A lysine on one helix of the target sat amid charged and aromatic side chains from both chains of an antibody Fv. The target was an HMA domain-containing protein from Neisseriaceae, possibly just one domain of it, and the site ran from that helix onto the neighboring strands. All structures and binding effects here came from computation, not measurement.

Target sequence: MSQSKMTITGLSNKADADKVAENTASVVGVKFVNVNYEQGFAIITHGDDFDAEAFKAAVNNLGFTAA

Starting design: VH: QVQLQESGPGLVKPSETLSLTCSVSGASISFFNPIWIRQPAGKGLEWIGRFYSYDEAYYNPSLRSRVTMSVDTSKNQFSLKLTSVTAADTAVYYCAREGVYVLGGREGYYWGQGTLVTVSS VL: DIQMTQSPATLSASVGDRVSITCRASQSVGNYLAWYQQKPGKAPKLLIYKASTLQSGVPSRFSGSGSGSEFTLTISSLQPDDFAIYYCQQDNNSPETFGQGTKVEIK

The two are predicted to dock like this:
Amino acid sequence: MSQSKMTITGLSNKADADKVAENTASVVGVKFVNVNYEQGFAIITHGDDFDAEAFKAAVNNLGFTAA
Amino acid sequence: QVQLQESGPGLVKPSETLSLTCSVSGASISFFNPIWIRQPAGKGLEWIGRFYSYDEAYYNPSLRSRVTMSVDTSKNQFSLKLTSVTAADTAVYYCAREGVYVLGGREGYYWGQGTLVTVSS
Amino acid sequence: DIQMTQSPATLSASVGDRVSITCRASQSVGNYLAWYQQKPGKAPKLLIYKASTLQSGVPSRFSGSGSGSEFTLTISSLQPDDFAIYYCQQDNNSPETFGQGTKVEIK
Repeated sequence: MSQSKMTITGLSNKADADKVAENTASVVGVKFVNVNYEQGFAIITHGDDFDAEAFKAAVNNLGFTAA
Repeated sequence: QVQLQESGPGLVKPSETLSLTCSVSGASISFFNPIWIRQPAGKGLEWIGRFYSYDEAYYNPSLRSRVTMSVDTSKNQFSLKLTSVTAADTAVYYCAREGVYVLGGREGYYWGQGTLVTVSS
Repeated sequence: DIQMTQSPATLSASVGDRVSITCRASQSVGNYLAWYQQKPGKAPKLLIYKASTLQSGVPSRFSGSGSGSEFTLTISSLQPDDFAIYYCQQDNNSPETFGQGTKVEIK
């Protein structure tokens, strides 16, 4: 199990954080998504098969920006 | 069941640092965001801060300059330090867990029993 | 900070009454609203989260409604165990904030 930190801009509140967590939970390799909306990042607990590009795409499709 | 229990000195002298620990059983601290809240006698509840998964905390701006939260995953404990206390910091202090996000929703907060901290000479 | 304002401050009622408590937020919190019950000398107990979801183990006589900036906690038939102080809390914006409380007293 590994952790990755991903910057996410455009988050304003808990509702935004929960949208991200909900819409990224099914990304390959994701085990847990902890979103800090006050400072604009997610900490992702994941396996070796984590599809980071799919994660970014899911975030971008919500109207936020993942880096 | 998940249980949270506050511990620490009940009496703190003015200008000193208030230190509290929350011991957690029945769940791993790695899977929720620790919370501290306080309540002065006969008054409302004041949210102190949230700690995120090893990385950072967000503190209430009213207390930000005096507050530090920390986590010890090996002991399954988290802690609060509040510096330069005055009588205004006398309150019942509660630790809590923020619910984790799971398919179908987010669990609610569960609270510890609370511990009274009195700031007095 | 989002200010949460409860009404009434005190509510006197008899066992069996239907009672309602309202909570207003100074700006929208969506459905990120929780209700707690607090008895003397005890920690707040979660009753309802996300405005209307009943916490496991809470009696079905408790219900929550509303969204955005106005919310209601209803107890359909007040029981002796329900005499307590009730708080709403928004958890959409940090710092999270609580209403000032509503005391429900036996008449």

Binder residues carry H: or L: for the heavy or light chain, and target residues have no prefix. Numbering is sequential along each chain.

Trial 1 made the edits H:E56->T/L:D91->G. The glutamate, in CDR-H2, had hydrogen-bonded to Q39 and leaned on F41, while the CDR-L3 aspartate only grazed K14, the helix lysine. Predicted binding was about the same, and neither edit was kept. Threonine held on to F41 but not Q39. K14 lost its salt bridge to H:E98 but also two nearby positive charges, changes that may have offset each other.

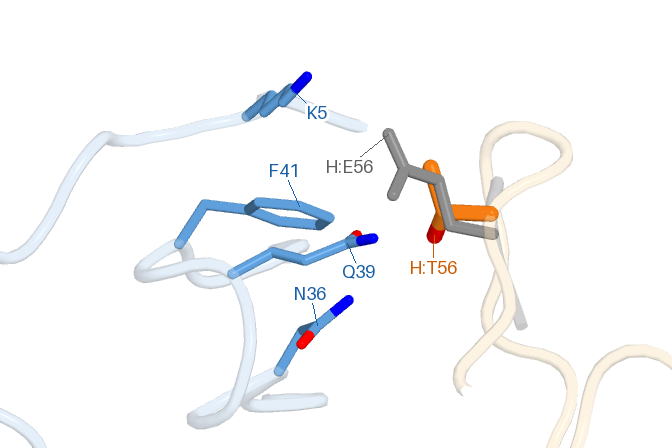
H:E56->T near Q39 and F41, with the old side chain gray, the new one orange and target residues blue. In every panel, a dashed line is a polar contact in that particular model; a bond that most other predictions lack is treated as absent in the text.

Trial 2 tried H:Y54->F/H:E56->S, replacing a CDR-H2 tyrosine that rested on Q3 and the same glutamate beside Q39 and F41. The result was a predicted gain, and this became the working design. Serine hydrogen-bonded to N36 and still touched F41, while phenylalanine had no stable contact. Nearby, H:Y52 picked up V35 and a backbone hydrogen bond to N34. The loop may have settled better against the strand, though neither edit can be credited alone.

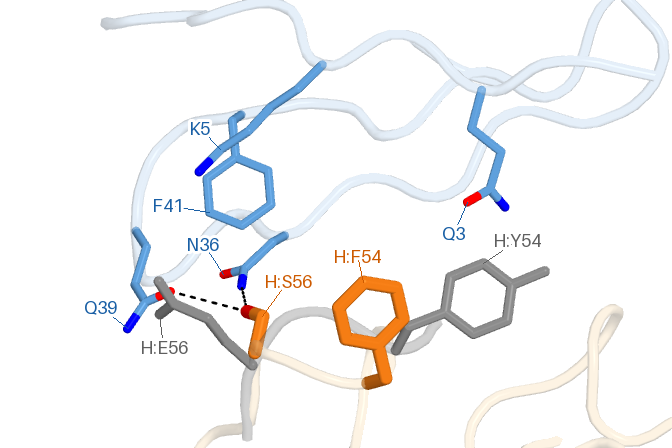
H:Y54->F/H:E56->S with Q3, N36, Q39 and F41.

In trial 3, H:L103->D/H:R106->V altered CDR-H3. The leucine had brushed E22, and the arginine had lain against K14 and D18, forming a salt bridge with the latter. The pair was predicted to bind worse and was dropped. Aspartate found no partner, and valine scarcely reached D18. Removing a positive charge and adding a negative one probably suited the helix's acidic patch poorly.

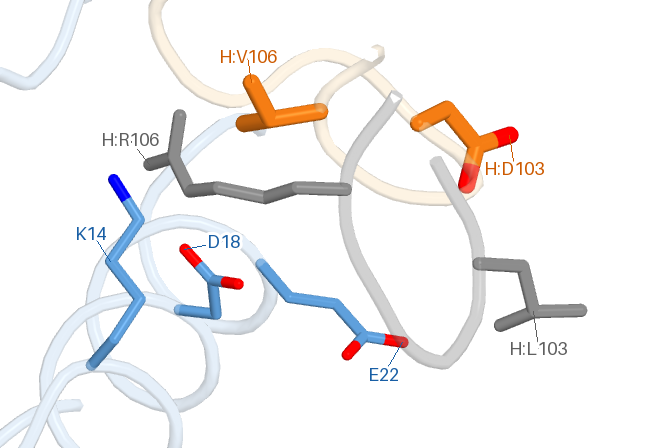
H:L103->D/H:R106->V with K14, D18 and E22.

Trial 4, H:Y101->G, removed a CDR-H3 ring that lay across D18 and E22 and hydrogen-bonded to E22. A large predicted loss followed, so the tyrosine stayed. Glycine made no lasting contact, and H:R106 lost its salt bridge to D18, although the light chain gained bridges to D18 and K14. The missing ring and a floppier loop could both have contributed.

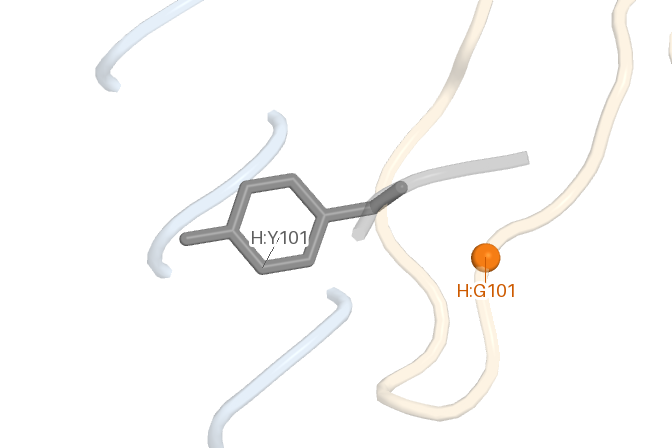
H:Y101->G, with the old binder overlaid on the new pose.

Trial 5 offered D18 and E22 a small amide in place of that ring, with H:Y101->N. This was predicted to bind worse and was set aside. Asparagine only skimmed E22, and the H:R106 salt bridge again disappeared. An ability to hydrogen-bond apparently could not replace tyrosine's reach and surface.

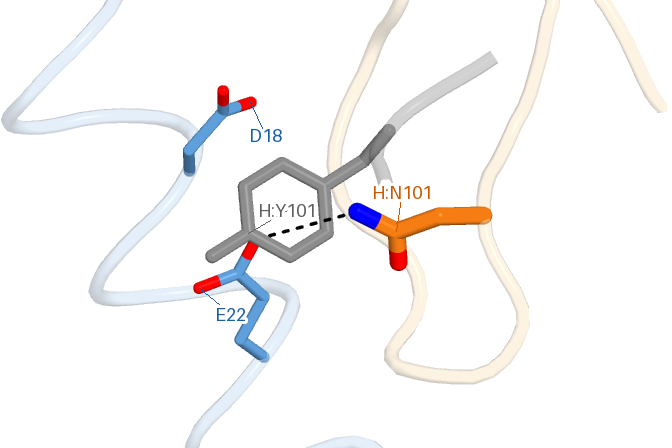
H:Y101->N beside D18 and E22.

Trial 6 combined H:N33->T/H:Y52->V. The CDR-H1 asparagine had hydrogen-bonded to N34, while the tyrosine covered V35, N36 and E38 and hydrogen-bonded to E38. The predicted loss was large, and both edits were discarded. Threonine hardly met N34. Valine touched N34 and N36 but no longer V35 or E38. Short, branched side chains probably could not span the same gaps, though each edit's share is unknown.

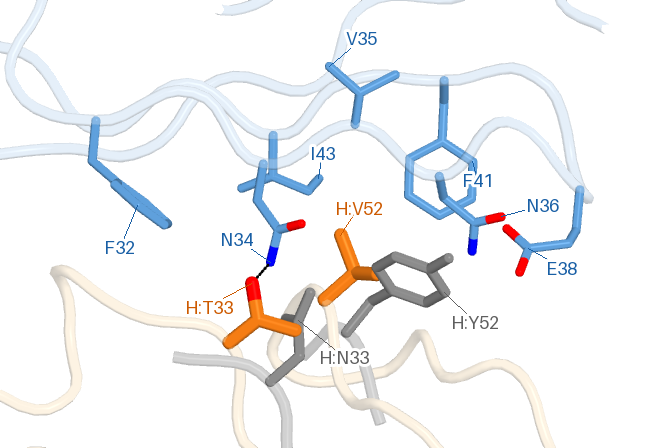
H:N33->T/H:Y52->V with N34, V35, N36 and E38.

Trial 7, H:Y58->S/L:Y32->L, replaced two tyrosines. The first had rested on E38, and the second, in CDR-L1, had covered K14, A15 and D18 with a hydrogen bond to D18. It brought a predicted loss and was not kept. Serine hydrogen-bonded to E38, while leucine retained K14 and A15 but gave up D18. H:Y52 also lost contacts, so reduced aromatic packing on either side could have been responsible.

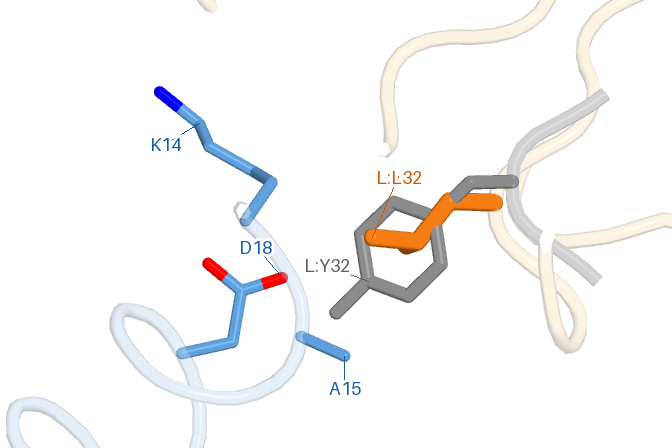
L:Y32->L with K14, A15 and D18.

Trial 8 returned to the tyrosine over D18 and E22 with H:Y101->S. Predicted binding was worse, leaving the working design unchanged. Serine made no consistent contact, and the other contacts stayed as they were. That pointed to the ring itself as what all three small replacements lacked.

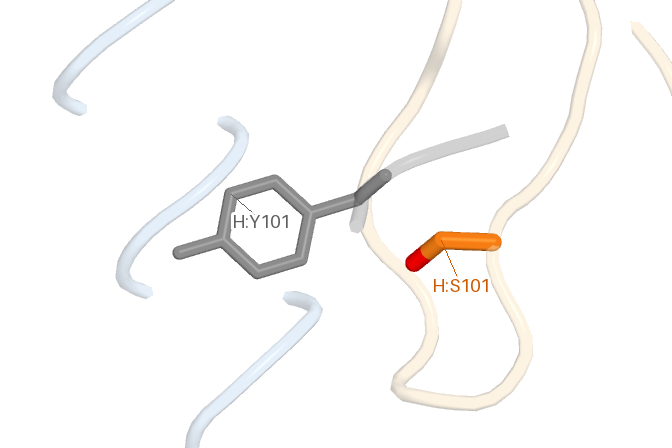
H:Y101->S, with the old binder overlaid on the new pose.

Next door, trial 9 applied H:V102->P to a valine with no regular target contact. The prediction hardly moved, and the valine stayed. Proline packed against F32 and H:V100 against N34, while H:Y101 traded its D18 contact and E22 hydrogen bond for A21 and A25. The exchanges seem to have roughly balanced.

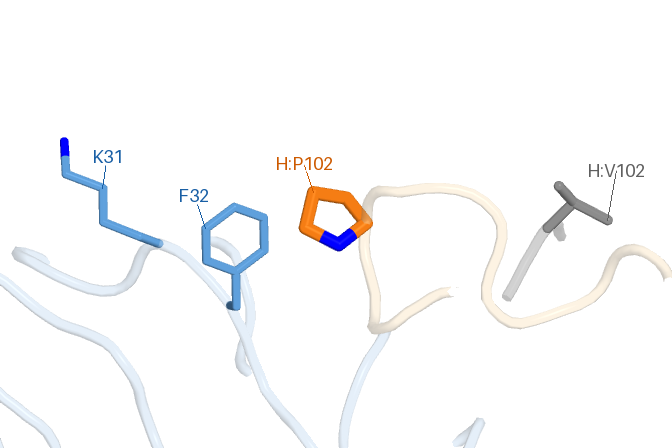
H:V102->P near K31 and F32, with the old binder overlaid on the new pose.

Trial 10 made H:D55->G in CDR-H2. This aspartate had paired with K5 at the start but had no firm contact in the working design. The edit was about neutral for predicted binding and was not adopted. Glycine likewise found no partner, and H:Y52 lost its N34 and V35 contacts at no evident cost.

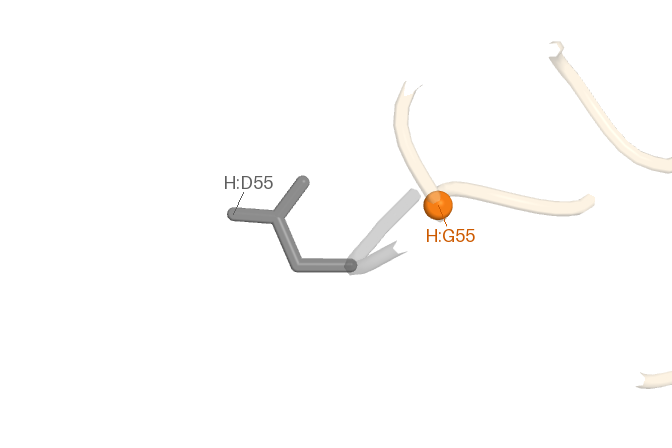
A close-up of H:D55->G.

In trial 11, H:S53->V replaced a serine in the same loop that just brushed I43. It was predicted to bind better and joined the working design. Valine's backbone took over the hydrogen bond to N34 from H:Y52. Meanwhile H:D55 engaged N36 and I43, and H:F31 reached K31. Branching close to the backbone restricts its shape, so valine may have helped by positioning its neighbors.

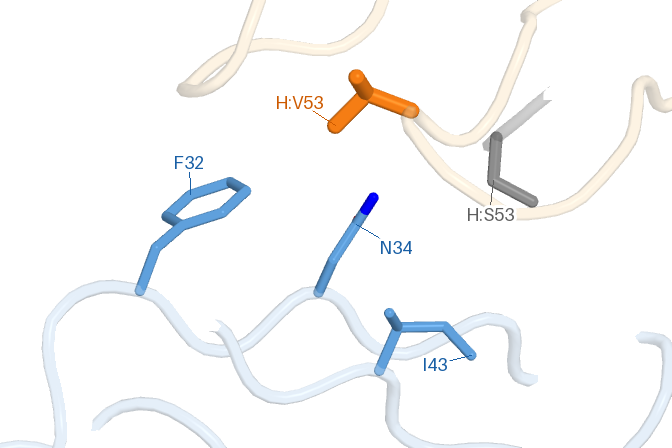
H:S53->V with F32, N34 and I43.

Trial 12, H:Y52->P, changed the tyrosine that lay along V35 and N36 and hydrogen-bonded to E38. This was predicted to bind far worse and was dropped. Proline had no steady hold on the target, and both H:N33 and H:V53 lost their hydrogen bonds to N34. Besides removing the ring, it probably distorted the loop.

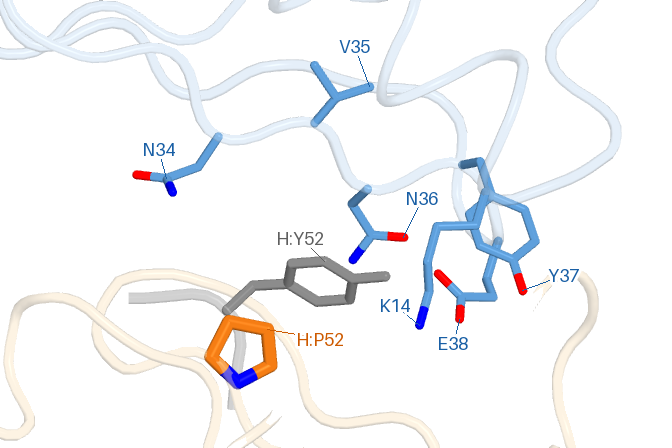
H:Y52->P with K14 and the stretch from N34 to E38.

Trial 13 added a ring to CDR-L1 through L:G30->Y, where glycine had made no stable contact. Predicted binding stayed level, so the glycine remained. Tyrosine reached A15, while H:R106 stopped packing against D18. The extra contact may have been too peripheral to matter.

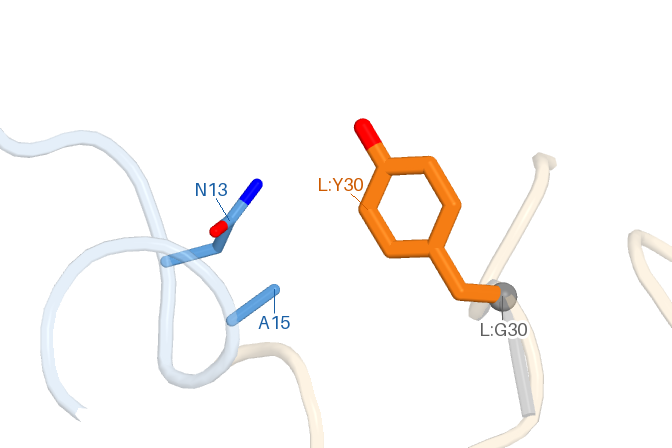
L:G30->Y beside N13 and A15.

Trial 14 paired H:F54->K/L:Y32->W. The phenylalanine by then rested on Q3, and the tyrosine still covered K14, A15 and D18. A large predicted loss ruled the pair out. Tryptophan kept the packing but not the D18 hydrogen bond. Lysine lay against I43, and its neighbors lost hydrogen bonds to N34 and N36. Either the missing hydroxyl or a disturbed CDR-H2 could have been the cause.

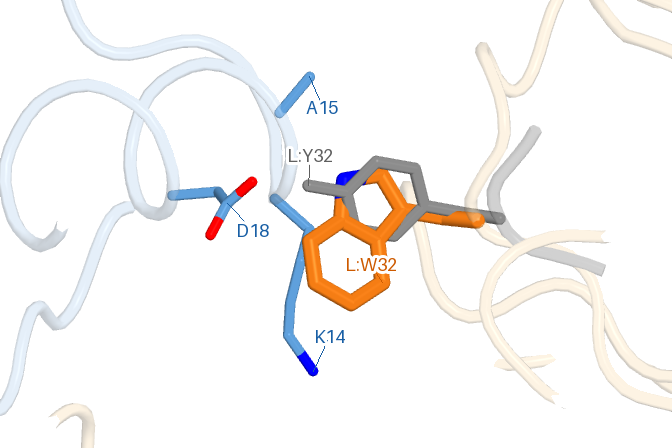
L:Y32->W with K14, A15 and D18.

Trial 15 made H:V102->P/L:N92->L. The valine still lacked a partner, while the CDR-L3 asparagine touched N13 and hydrogen-bonded to the backbone of K14 and A15. Together the edits gave a predicted gain and entered the working design. Leucine packed against N13 and A15 and kept the backbone-to-backbone bond with K14. Proline again met F32, with H:Y101 shifting toward A21 and A25. Proline alone had been neutral, which hints that leucine's nonpolar packing helped, but that trial preceded H:S53->V, and the edits may have cooperated.

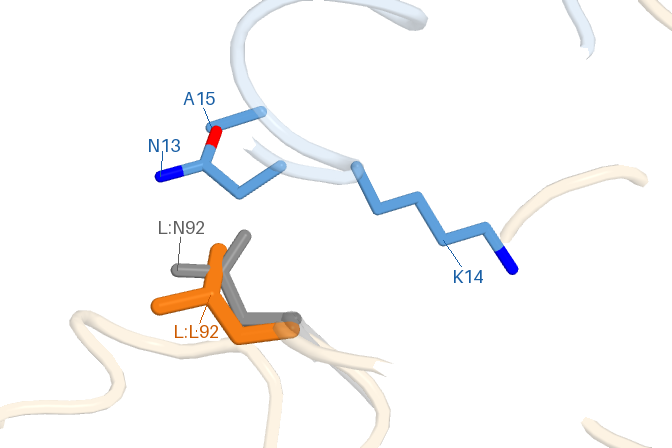
L:N92->L with N13, K14 and A15.

Trial 16 continued along CDR-L3 with L:N93->G/L:S94->M. The asparagine had lightly touched S12, N13 and Y37, and the serine had hydrogen-bonded to Y37 and E38. The variant was predicted to bind far worse and was discarded. Methionine packed against both residues without those bonds, glycine only grazed Y37, and H:G105 lost a backbone hydrogen bond to K14. The lost hydroxyl is a plausible cause, though glycine may also have loosened the loop.

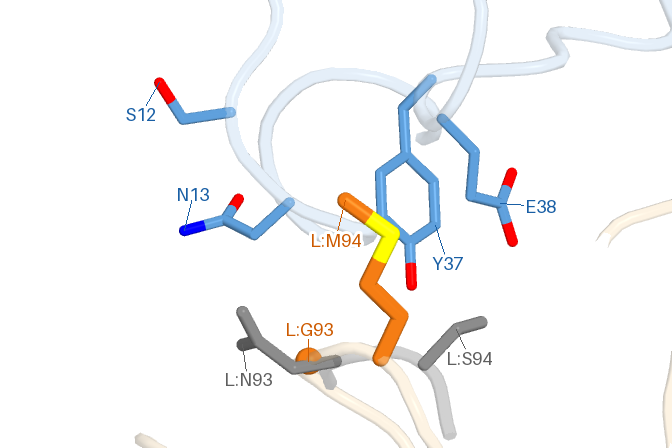
L:N93->G/L:S94->M with S12, N13, Y37 and E38.

The best design overall came from trial 15. It carried H:S53->V/H:Y54->F/H:E56->S/H:V102->P/L:N92->L and was predicted to bind far better than the start, with a confidently modelled interface.

Final design: VH: QVQLQESGPGLVKPSETLSLTCSVSGASISFFNPIWIRQPAGKGLEWIGRFYVFDSAYYNPSLRSRVTMSVDTSKNQFSLKLTSVTAADTAVYYCAREGVYPLGGREGYYWGQGTLVTVSS VL: DIQMTQSPATLSASVGDRVSITCRASQSVGNYLAWYQQKPGKAPKLLIYKASTLQSGVPSRFSGSGSGSEFTLTISSLQPDDFAIYYCQQDLNSPETFGQGTKVEIK

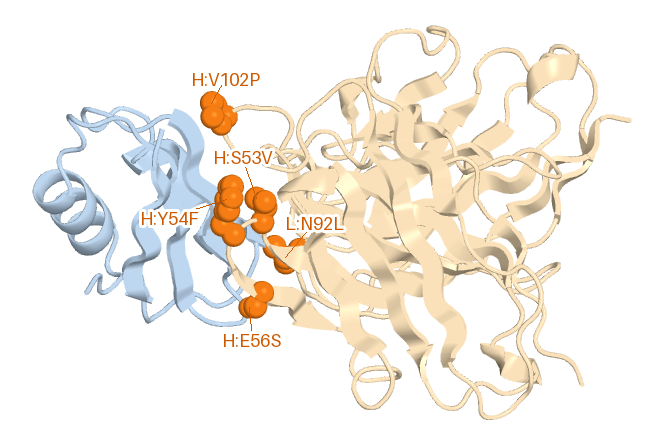
The final complex, with the target pale blue, the binder pale orange and the changed side chains as orange spheres.

Against this target, the predictions favored tyrosines at H:101, along the helix by E22, and at H:52, across V35, N36 and E38. Paired edits suggested, less directly, keeping L:Y32 and H:R106 at D18, H:N33 at N34, H:Y58 at E38 and the small hydroxyl of L:S94 at Y37 and E38. In the final model, acidic partners met K14 and K5, and H:R50 met E38.

Around that core, the predictions favored valine at H:53, phenylalanine at H:54 together with a small serine at H:56, and leucine at L:92 together with proline at H:102. They disfavored shrinking the central tyrosines, placing proline at H:52, and combinations that made CDR-H3 more negative or exchanged hydrogen-bonding hydroxyls at L:32 or L:94 for bulk.